User: What chemical problem does this site on a thioredoxin domain-containing protein from an unclassified Alteromonas pose?

Expert: It mixes aliphatic and aromatic side chains with charged groups and exposed backbone, so a binder must cover greasy surface without stranding polar atoms. Every structure and outcome here is computed, and none is measured.

User: The target sequence is MFNLKSVALIFLLIAGAYPFSTYAEAEFRAPNFTVSTINGDQFELKDKWLEKPTLLYFWATWCPYCKKATPSLVTIHSEFYDAINVIGVNVGIEDEEADIVRYMSKYDIAFPIVFDQSYEISNAYQVIGTPVIAIVSTEGELLYRGHTLPVGFIDYLRSIKEGD

The starting minibinder is KKLIRVAARVKDENGDPEYFAFLTKEGDDDDDNVKLWLFNLNDDSVETIDVTIEEAEKILGKKIIIEK

Structure prediction before any mutation:
């Protein structure tokens, strides 16, 4: 009786035990990508995070919570440019390029926009719903992934700017 | 204040993520004091502590590079 349960436990350990430590470290590395923005500019994400900490904003034009979040990302980009990069990633679901351009004009978005038509970038960041905010360190570490800005993050950015 | 772009995840004793952190420098160049902003990953709160650069390096487990 106990031996049958022990066999099941051994099977589970073999399936996950030794790679688990390596996967835990890899889970905190930001997925890299090289893309063209909707304006035709090409960049590699690694080049951006090497310059400054980088905020990725995953969104869709039809997403109600994204509409509420977008003004804050616009403000971060315009007011805290020296401290952090902002890059928008449209998740490519139920959106066309024209919808994105209209949204950018409506919200006065000046940060780079990636159109993730294949969903490959969004999937690599484990985006299930929008919005998602990811923060990447200058070493390529995925510091944060959540549906809102971290509490106090704007206060942190203001503290830097007021110190100047 | 100088802009400092150092950020890192801070893990607990089990290796699980507990915080991510950013630094600001508050003194002149001769002062090793920094302010560590600790963003808690578990309860969505923020805390600041005043530490030396050396203390921050120990907490973060990495070297700190000051940029202008």
């Amino acid at each position: 009786m106990f031996n049958l349960k022990s066999v099941a436990l051994i099977f589970l350990l073999i399936a996950g035990a030794y790679p688990f430590s390596t996967y835990a470290e890899a889970e905190f590395r930001a997925p890299n990508f090289t893309v063209s923005t909707i304006n035709g500019d090409q960049f590699e994400l690694k080049d951006k995070w090497l310059e400054k900490p980088t905020l990725l904003y995953f969104w869709a034009t039809w997403c109600p919570y994204c509409k509420k979040a977008t003004p804050s990302l616009v403000t971060i980009h315009s007011e805290f440019y020296d401290a952090i990069n902002v890059i928008g990633v449209n998740v490519g679901i139920e959106d066309e390029e024209a919808d994105i351009v209209r949204y950018m004009s409506k919200y006065d978005i000046a940060f780079p926009i990636v159109f993730d038509q294949s969903y490959e970038i969004s999937n690599a960041y484990q985006v299930i719903g929008t919005p998602v905010i990811a923060i990447v360190s200058t070493e390529g570490e995925l510091l944060y992934r959540g549906h809102t800005l971290p509490v106090g993050f704007i206060d942190y950015l203001r503290s830097i700017k007021e110190g100047d | 204040k100088k802009l400092i772009r150092v950020a890192a995840r801070v893990k607990d004793e089990n290796g699980d993520p507990e915080y991510f952190a950013f630094l600001t420098k508050e003194g002149d160049d001769d002062d090793d004091n920094v302010k560590l902003w600790l963003f808690n990953l578990n309860d969505d709160s923020v805390e600041t502590i005043d530490v030396t650069i050396e203390e921050a390096e120990k907490i973060l487990g990495k070297k700190i590079i000051i940029e202008k």

The opening candidate substitutes R5->Q/D44->F in the binder. R5 touches target K52 and P53 and hydrogen-bonds to the D82 backbone; D44 bonds to the target's V151 backbone. What happens?

Expert: Computed binding goes down sharply, with no reliable pose. Phenylalanine cannot reproduce aspartate's hydrogen bond, though either substitution could be responsible.

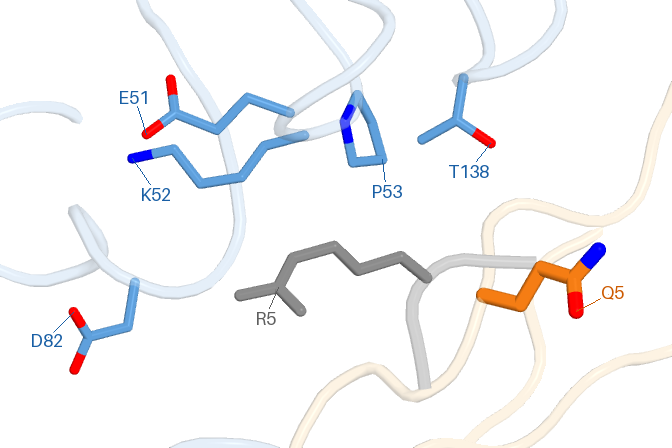
R5->Q, overlaid on the earlier pose near target K52, P53 and D82, with old side chains gray, new ones orange and target residues blue. Each close-up shows one of several predicted models, with close polar atoms joined by dashes; the description keeps to bonds found in a majority of the models.

User: What about E13->P/F22->M? E13 has no lasting contact, while F22 lies against target P53, I135, L143, F153 and Y156.

Expert: The pair is predicted to be helpful and becomes the baseline. In a shifted pose, P13 meets target L13 and Y18, M22 keeps P53, F153 and Y156, and binder A7 reaches target L143. Flexible methionine or a stiffer loop might explain the gain.

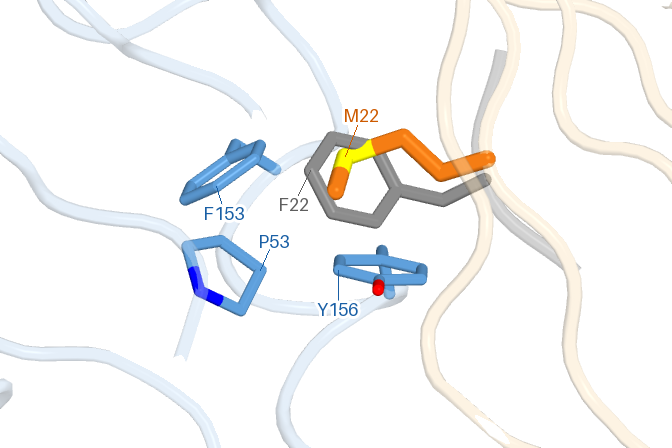
F22->M beside target P53, F153 and Y156, with the old binder overlaid on the new pose.

User: And M22->G/D44->Y, replacing that methionine and the aspartate bonded to target V151?

Expert: It is inferior by the score. Y44 reaches target Y144 but loses the hydrogen bond, and G22 only grazes target Y156. Glycine probably leaves hydrophobic surface uncovered.

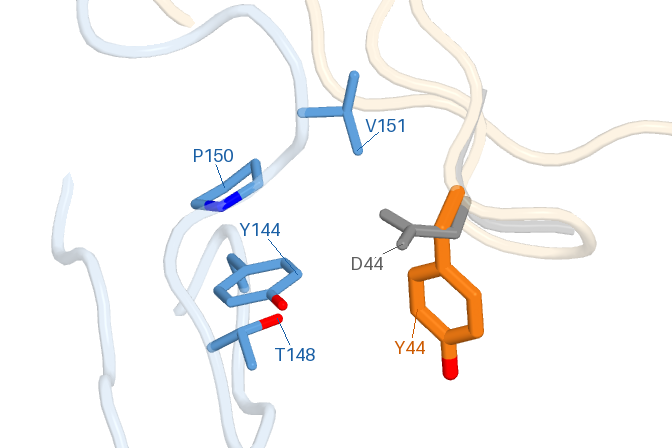
D44->Y near target Y144, P150 and V151.

User: How does A7->E/A8->F fare? A7 rests on target L143; A8 brushes target E141 and L143.

Expert: It is expected to hurt badly, and no dependable complex emerges. Both side chains grow, so crowding is plausible, as is repulsion from target E141.

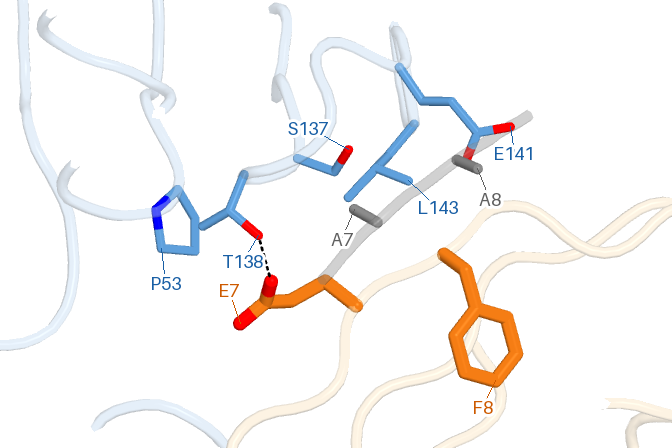
A7->E/A8->F near target S137, E141 and L143.

User: Consider P17->D/F20->Y. P17 touches target S6, and binder F20 contacts target L143, Y144, P150 and F153.

Expert: This is computed to be very unfavorable, leaving the pose uncertain. Burying a hydroxyl among hydrophobic groups may be costly, although D17 could contribute.

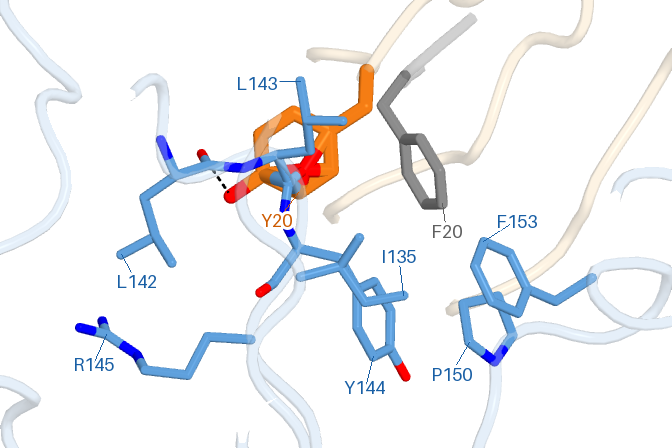
F20->Y among target L143, Y144, P150 and F153.

User: What of V10->E/K11->E? V10 has no regular partner, and K11 forms a salt bridge with target E27.

Expert: Computed binding goes down. The binder shifts, E11 lies against target F28, and binder R9 loses target E141. Added negative charge probably suits this acidic neighborhood poorly.

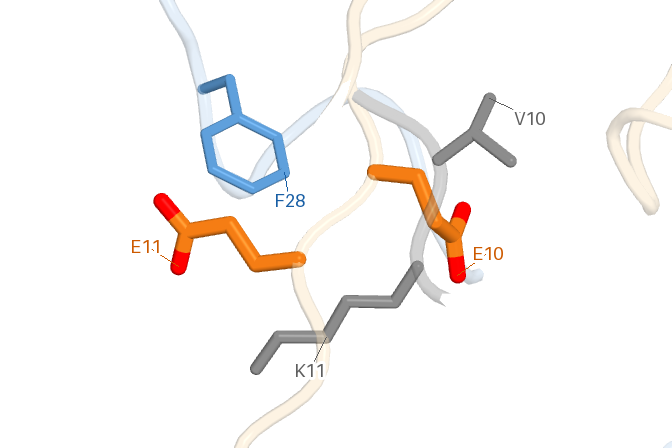
V10->E/K11->E near target F28, with the old binder overlaid on the new pose.

User: Take F39->H/V51->Q. F39 covers target P150, G152, F153 and Y156; V51 makes no persistent contact.

Expert: The prediction is that this is very harmful, with no trustworthy placement. Histidine may be too polar for that patch, but Q51's role cannot be separated.

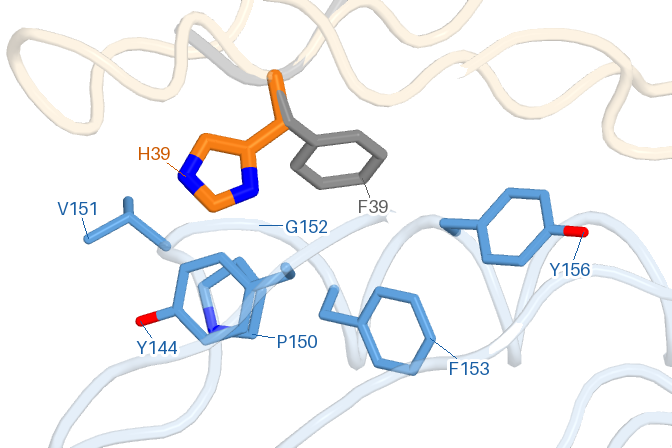
F39->H, overlaid on the earlier pose near target P150, G152, F153 and Y156.

User: And R5->W/I59->F? R5 now just skims target T138, and I59 touches target I14.

Expert: By the score it is far inferior, and the binder finds no convincing pose. Either larger ring might be hard to accommodate.

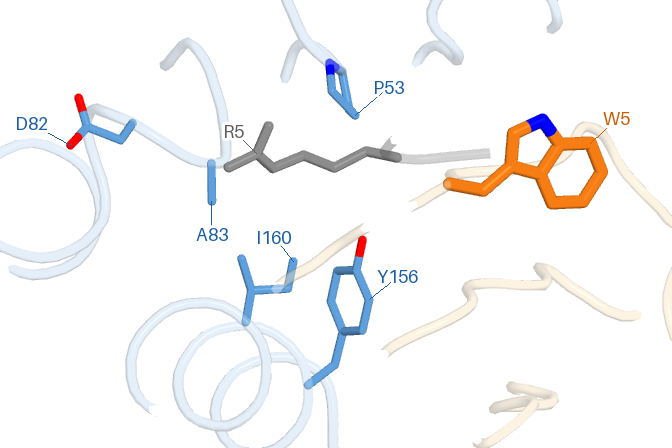
R5->W, overlaid on the earlier pose near target P53, D82 and I160.

User: What follows from D12->E/N14->Q? D12 touches target L9, while N14 has no steady partner.

Expert: It is predicted to be harmless but no gain, so the baseline stays. E12 still touches target L9 and Q14 remains free, consistent with each keeping its chemistry.

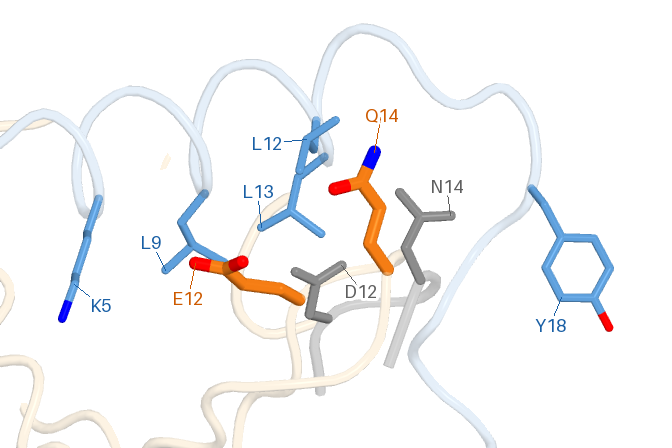
D12->E/N14->Q near target L9, L13 and Y18.

User: How about M22->Q/D44->S? M22 lies on target P53, F153 and Y156, and D44 bonds to target V151.

Expert: Computed binding falls steeply, and no pose is credible. Glutamine brings polarity to a greasy patch, and serine may be too short for the bond; either could matter.

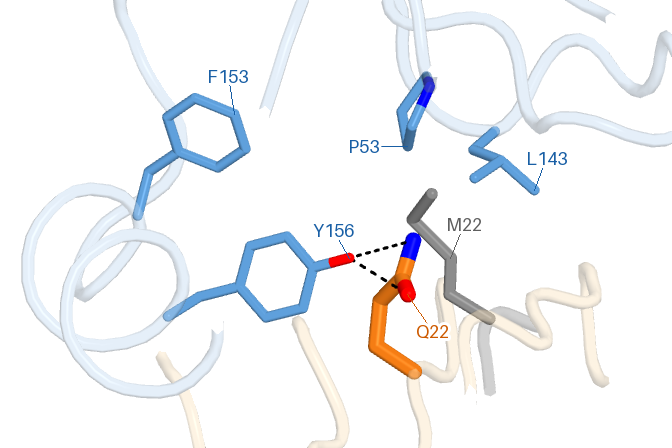
M22->Q beside target P53, F153 and Y156.

User: Then R5->K/V6->A? R5 grazes target T138, and V6 lacks a lasting contact.

Expert: This is computed to be favorable and is carried forward. K5 bonds to the target's E51 backbone, touches T138 and bonds to it through its own backbone. Those links are the likely benefit, though A6, still without contacts, may influence the loop.

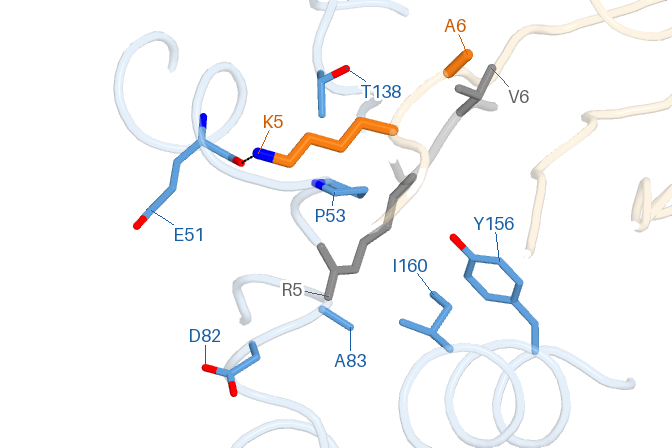
R5->K/V6->A near target E51, P53 and T138.

User: What does K1->Y/E47->R do? K1 lies against target D164, and E47 brushes target V7.

Expert: It is expected to hurt considerably. The pose moves and neither new residue holds a contact. Losing a positive side chain beside target D164 may contribute.

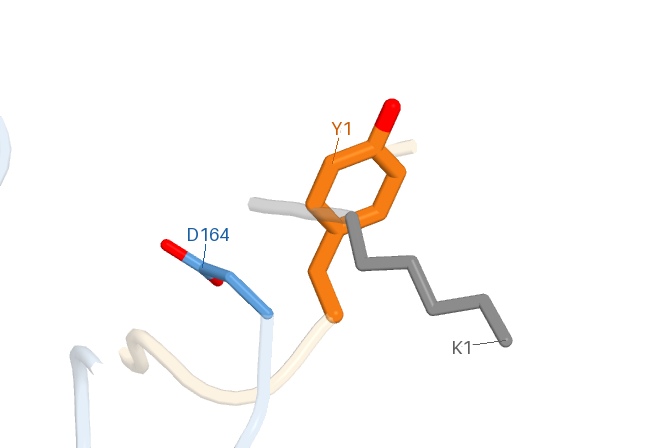
K1->Y near target D164.

User: And A7->L/D28->E? A7 sits on target L143; D28 has no stable partner.

Expert: The result is strongly unfavorable in the computation, without a reliable pose. Since D28->E is conservative, crowding by leucine seems the likelier cause.

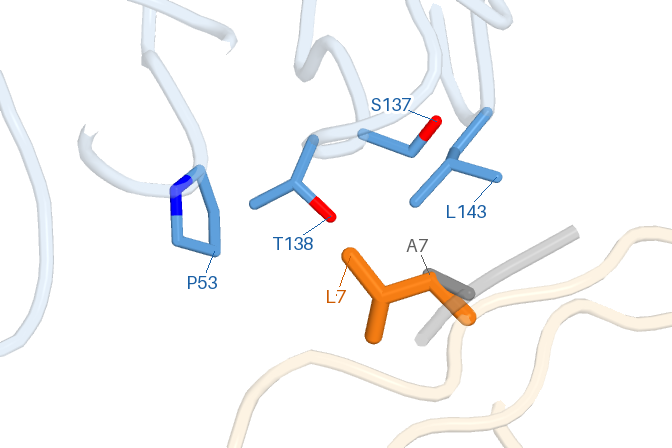
A7->L near target P53, S137 and L143.

User: What about A7->S/I64->V, changing that same alanine and an isoleucine with no steady contact?

Expert: It is superior by the score and becomes the baseline. S7 lightly touches target S137, E139, E141 and L143, while V64 stays free. A small polar group may suit this rim, but binder K5 loses its target E51 bond and M22 loses target F153, so contacts do not clearly explain the gain.

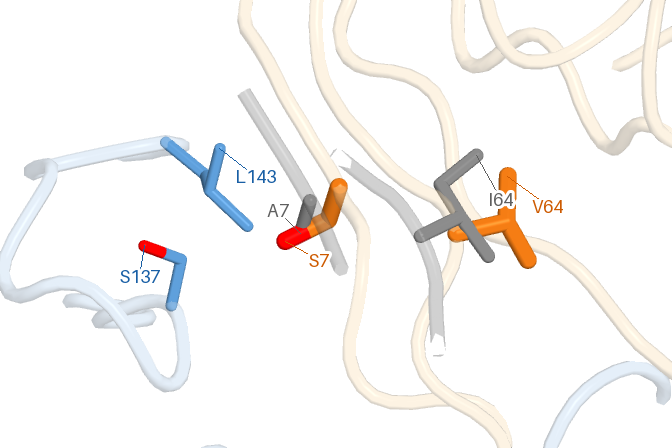
A7->S/I64->V, with target S137 and L143.

User: Consider L3->I/K5->R. L3 touches target K52 and P53; K5 now bonds to the target's L50 backbone and holds T138.

Expert: These are predicted to be harmful. R5 keeps the L50 bond but loses T138, and I3 holds no contact. Shape apparently matters even when charge and hydrophobicity are preserved.

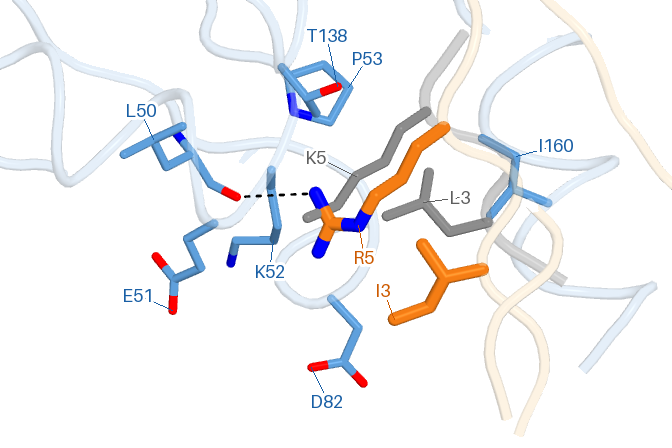
L3->I/K5->R near target L50, K52, P53 and T138.

User: How does V46->S/L60->E do? V46 skims target V151 and G152, and L60 skims target T22.

Expert: Computed binding drops heavily, with no dependable pose. Such light contacts explain little; the hydrophobic side chains may support the binder's own fold.

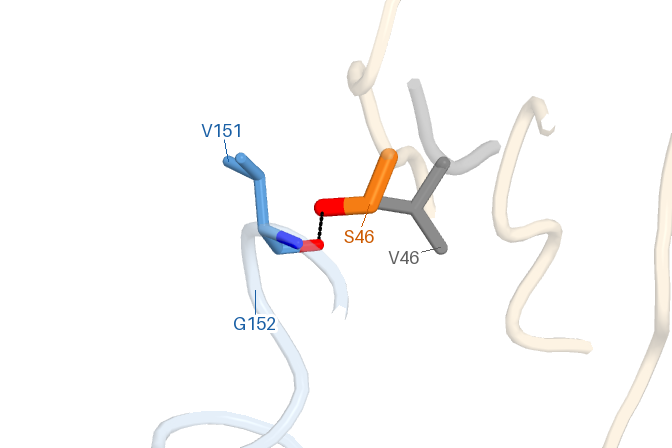
V46->S near target V151 and G152.

User: And P17->N/V51->M, where neither residue has a lasting contact in the baseline?

Expert: The pair is expected to help and is kept. Neither gains a partner, and some contacts with the target's N-terminal stretch disappear, so the contacts leave this unexplained.

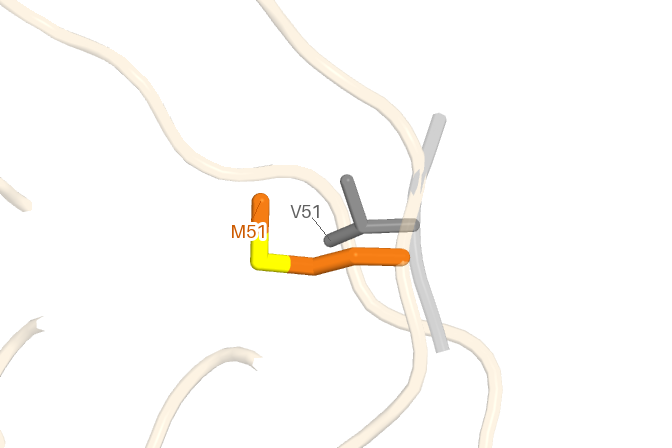
V51->M, with no target residue close enough to draw.

User: What of K5->A/G61->K? K5 holds target L50 and T138, while G61 grazes target T22.

Expert: It is markedly inferior by the score. A5 retains only the backbone bond to target T138, and K61 brushes target A17. As the pose shifts, binder K1 and L3 lose their partners, suggesting that lysine 5 helps secure this end, though K61 may also disturb it.

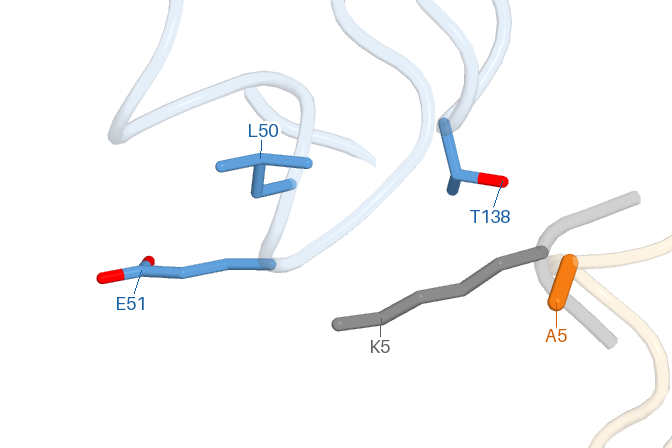
K5->A near target L50, E51 and T138.

User: And K11->F/F39->S? K11 now pairs backbones with target S21 and touches Y23; F39 covers target G152, F153 and Y156.

Expert: This is computed to be highly unfavorable. The binder moves, F11 holds no contact, and S39 bonds to the target's V151 backbone. That bond and some new packing elsewhere probably cannot replace the lost aromatic cover and other contacts.

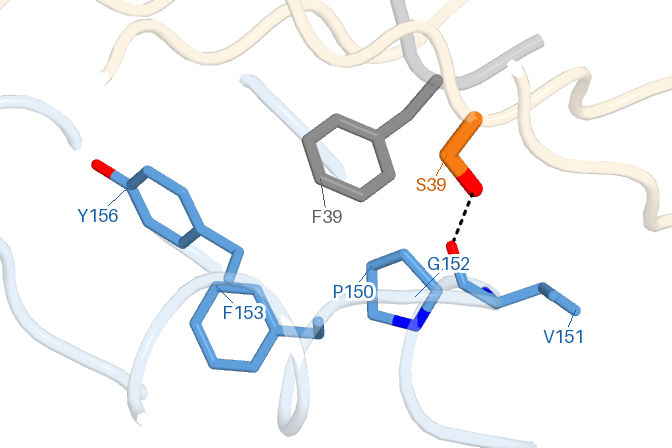
F39->S near target V151, G152, F153 and Y156.

User: Which design comes out best?

Expert: The baseline carrying R5->K/V6->A/A7->S/E13->P/P17->N/F22->M/V51->M/I64->V is far superior to the start by the score, with a confidently predicted interface.

Its sequence is KKLIKASARVKDPNGDNEYFAMLTKEGDDDDDNVKLWLFNLNDDSVETIDMTIEEAEKILGKKVIIEK

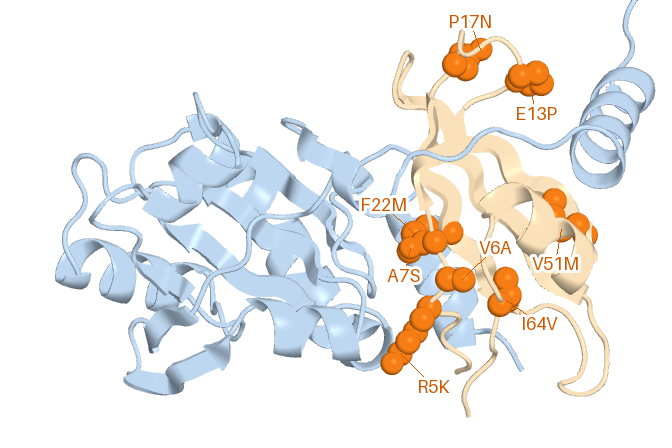
The final complex, with target pale blue, binder pale orange and side chains differing from the start as orange spheres.

User: What does this target want from a binder?

Expert: The predictions favor a hydrophobic center: binder F20 on target L143, Y144, P150 and F153, M22 on target P53 and Y156, and F39 on target G152, F153 and Y156. Binder T24 and W37 also cover target Y156, though neither is varied.

Around it, they favor lysine at binder position 5 for target L50 and T138, leucine at 3 for target K52 and P53, a small residue at 7, and aspartate at 44 for the target's V151 backbone. Binder K1, R9 and K62 place positive side chains by target D164, E141 and E139, while K11 pairs with the target's S21 backbone.

They disfavor added polarity at binder positions 20, 22 and 39, glycine at 22, bulk at 7, and acids at 10 and 11. Because every substitution comes paired with another, each preference remains an inference.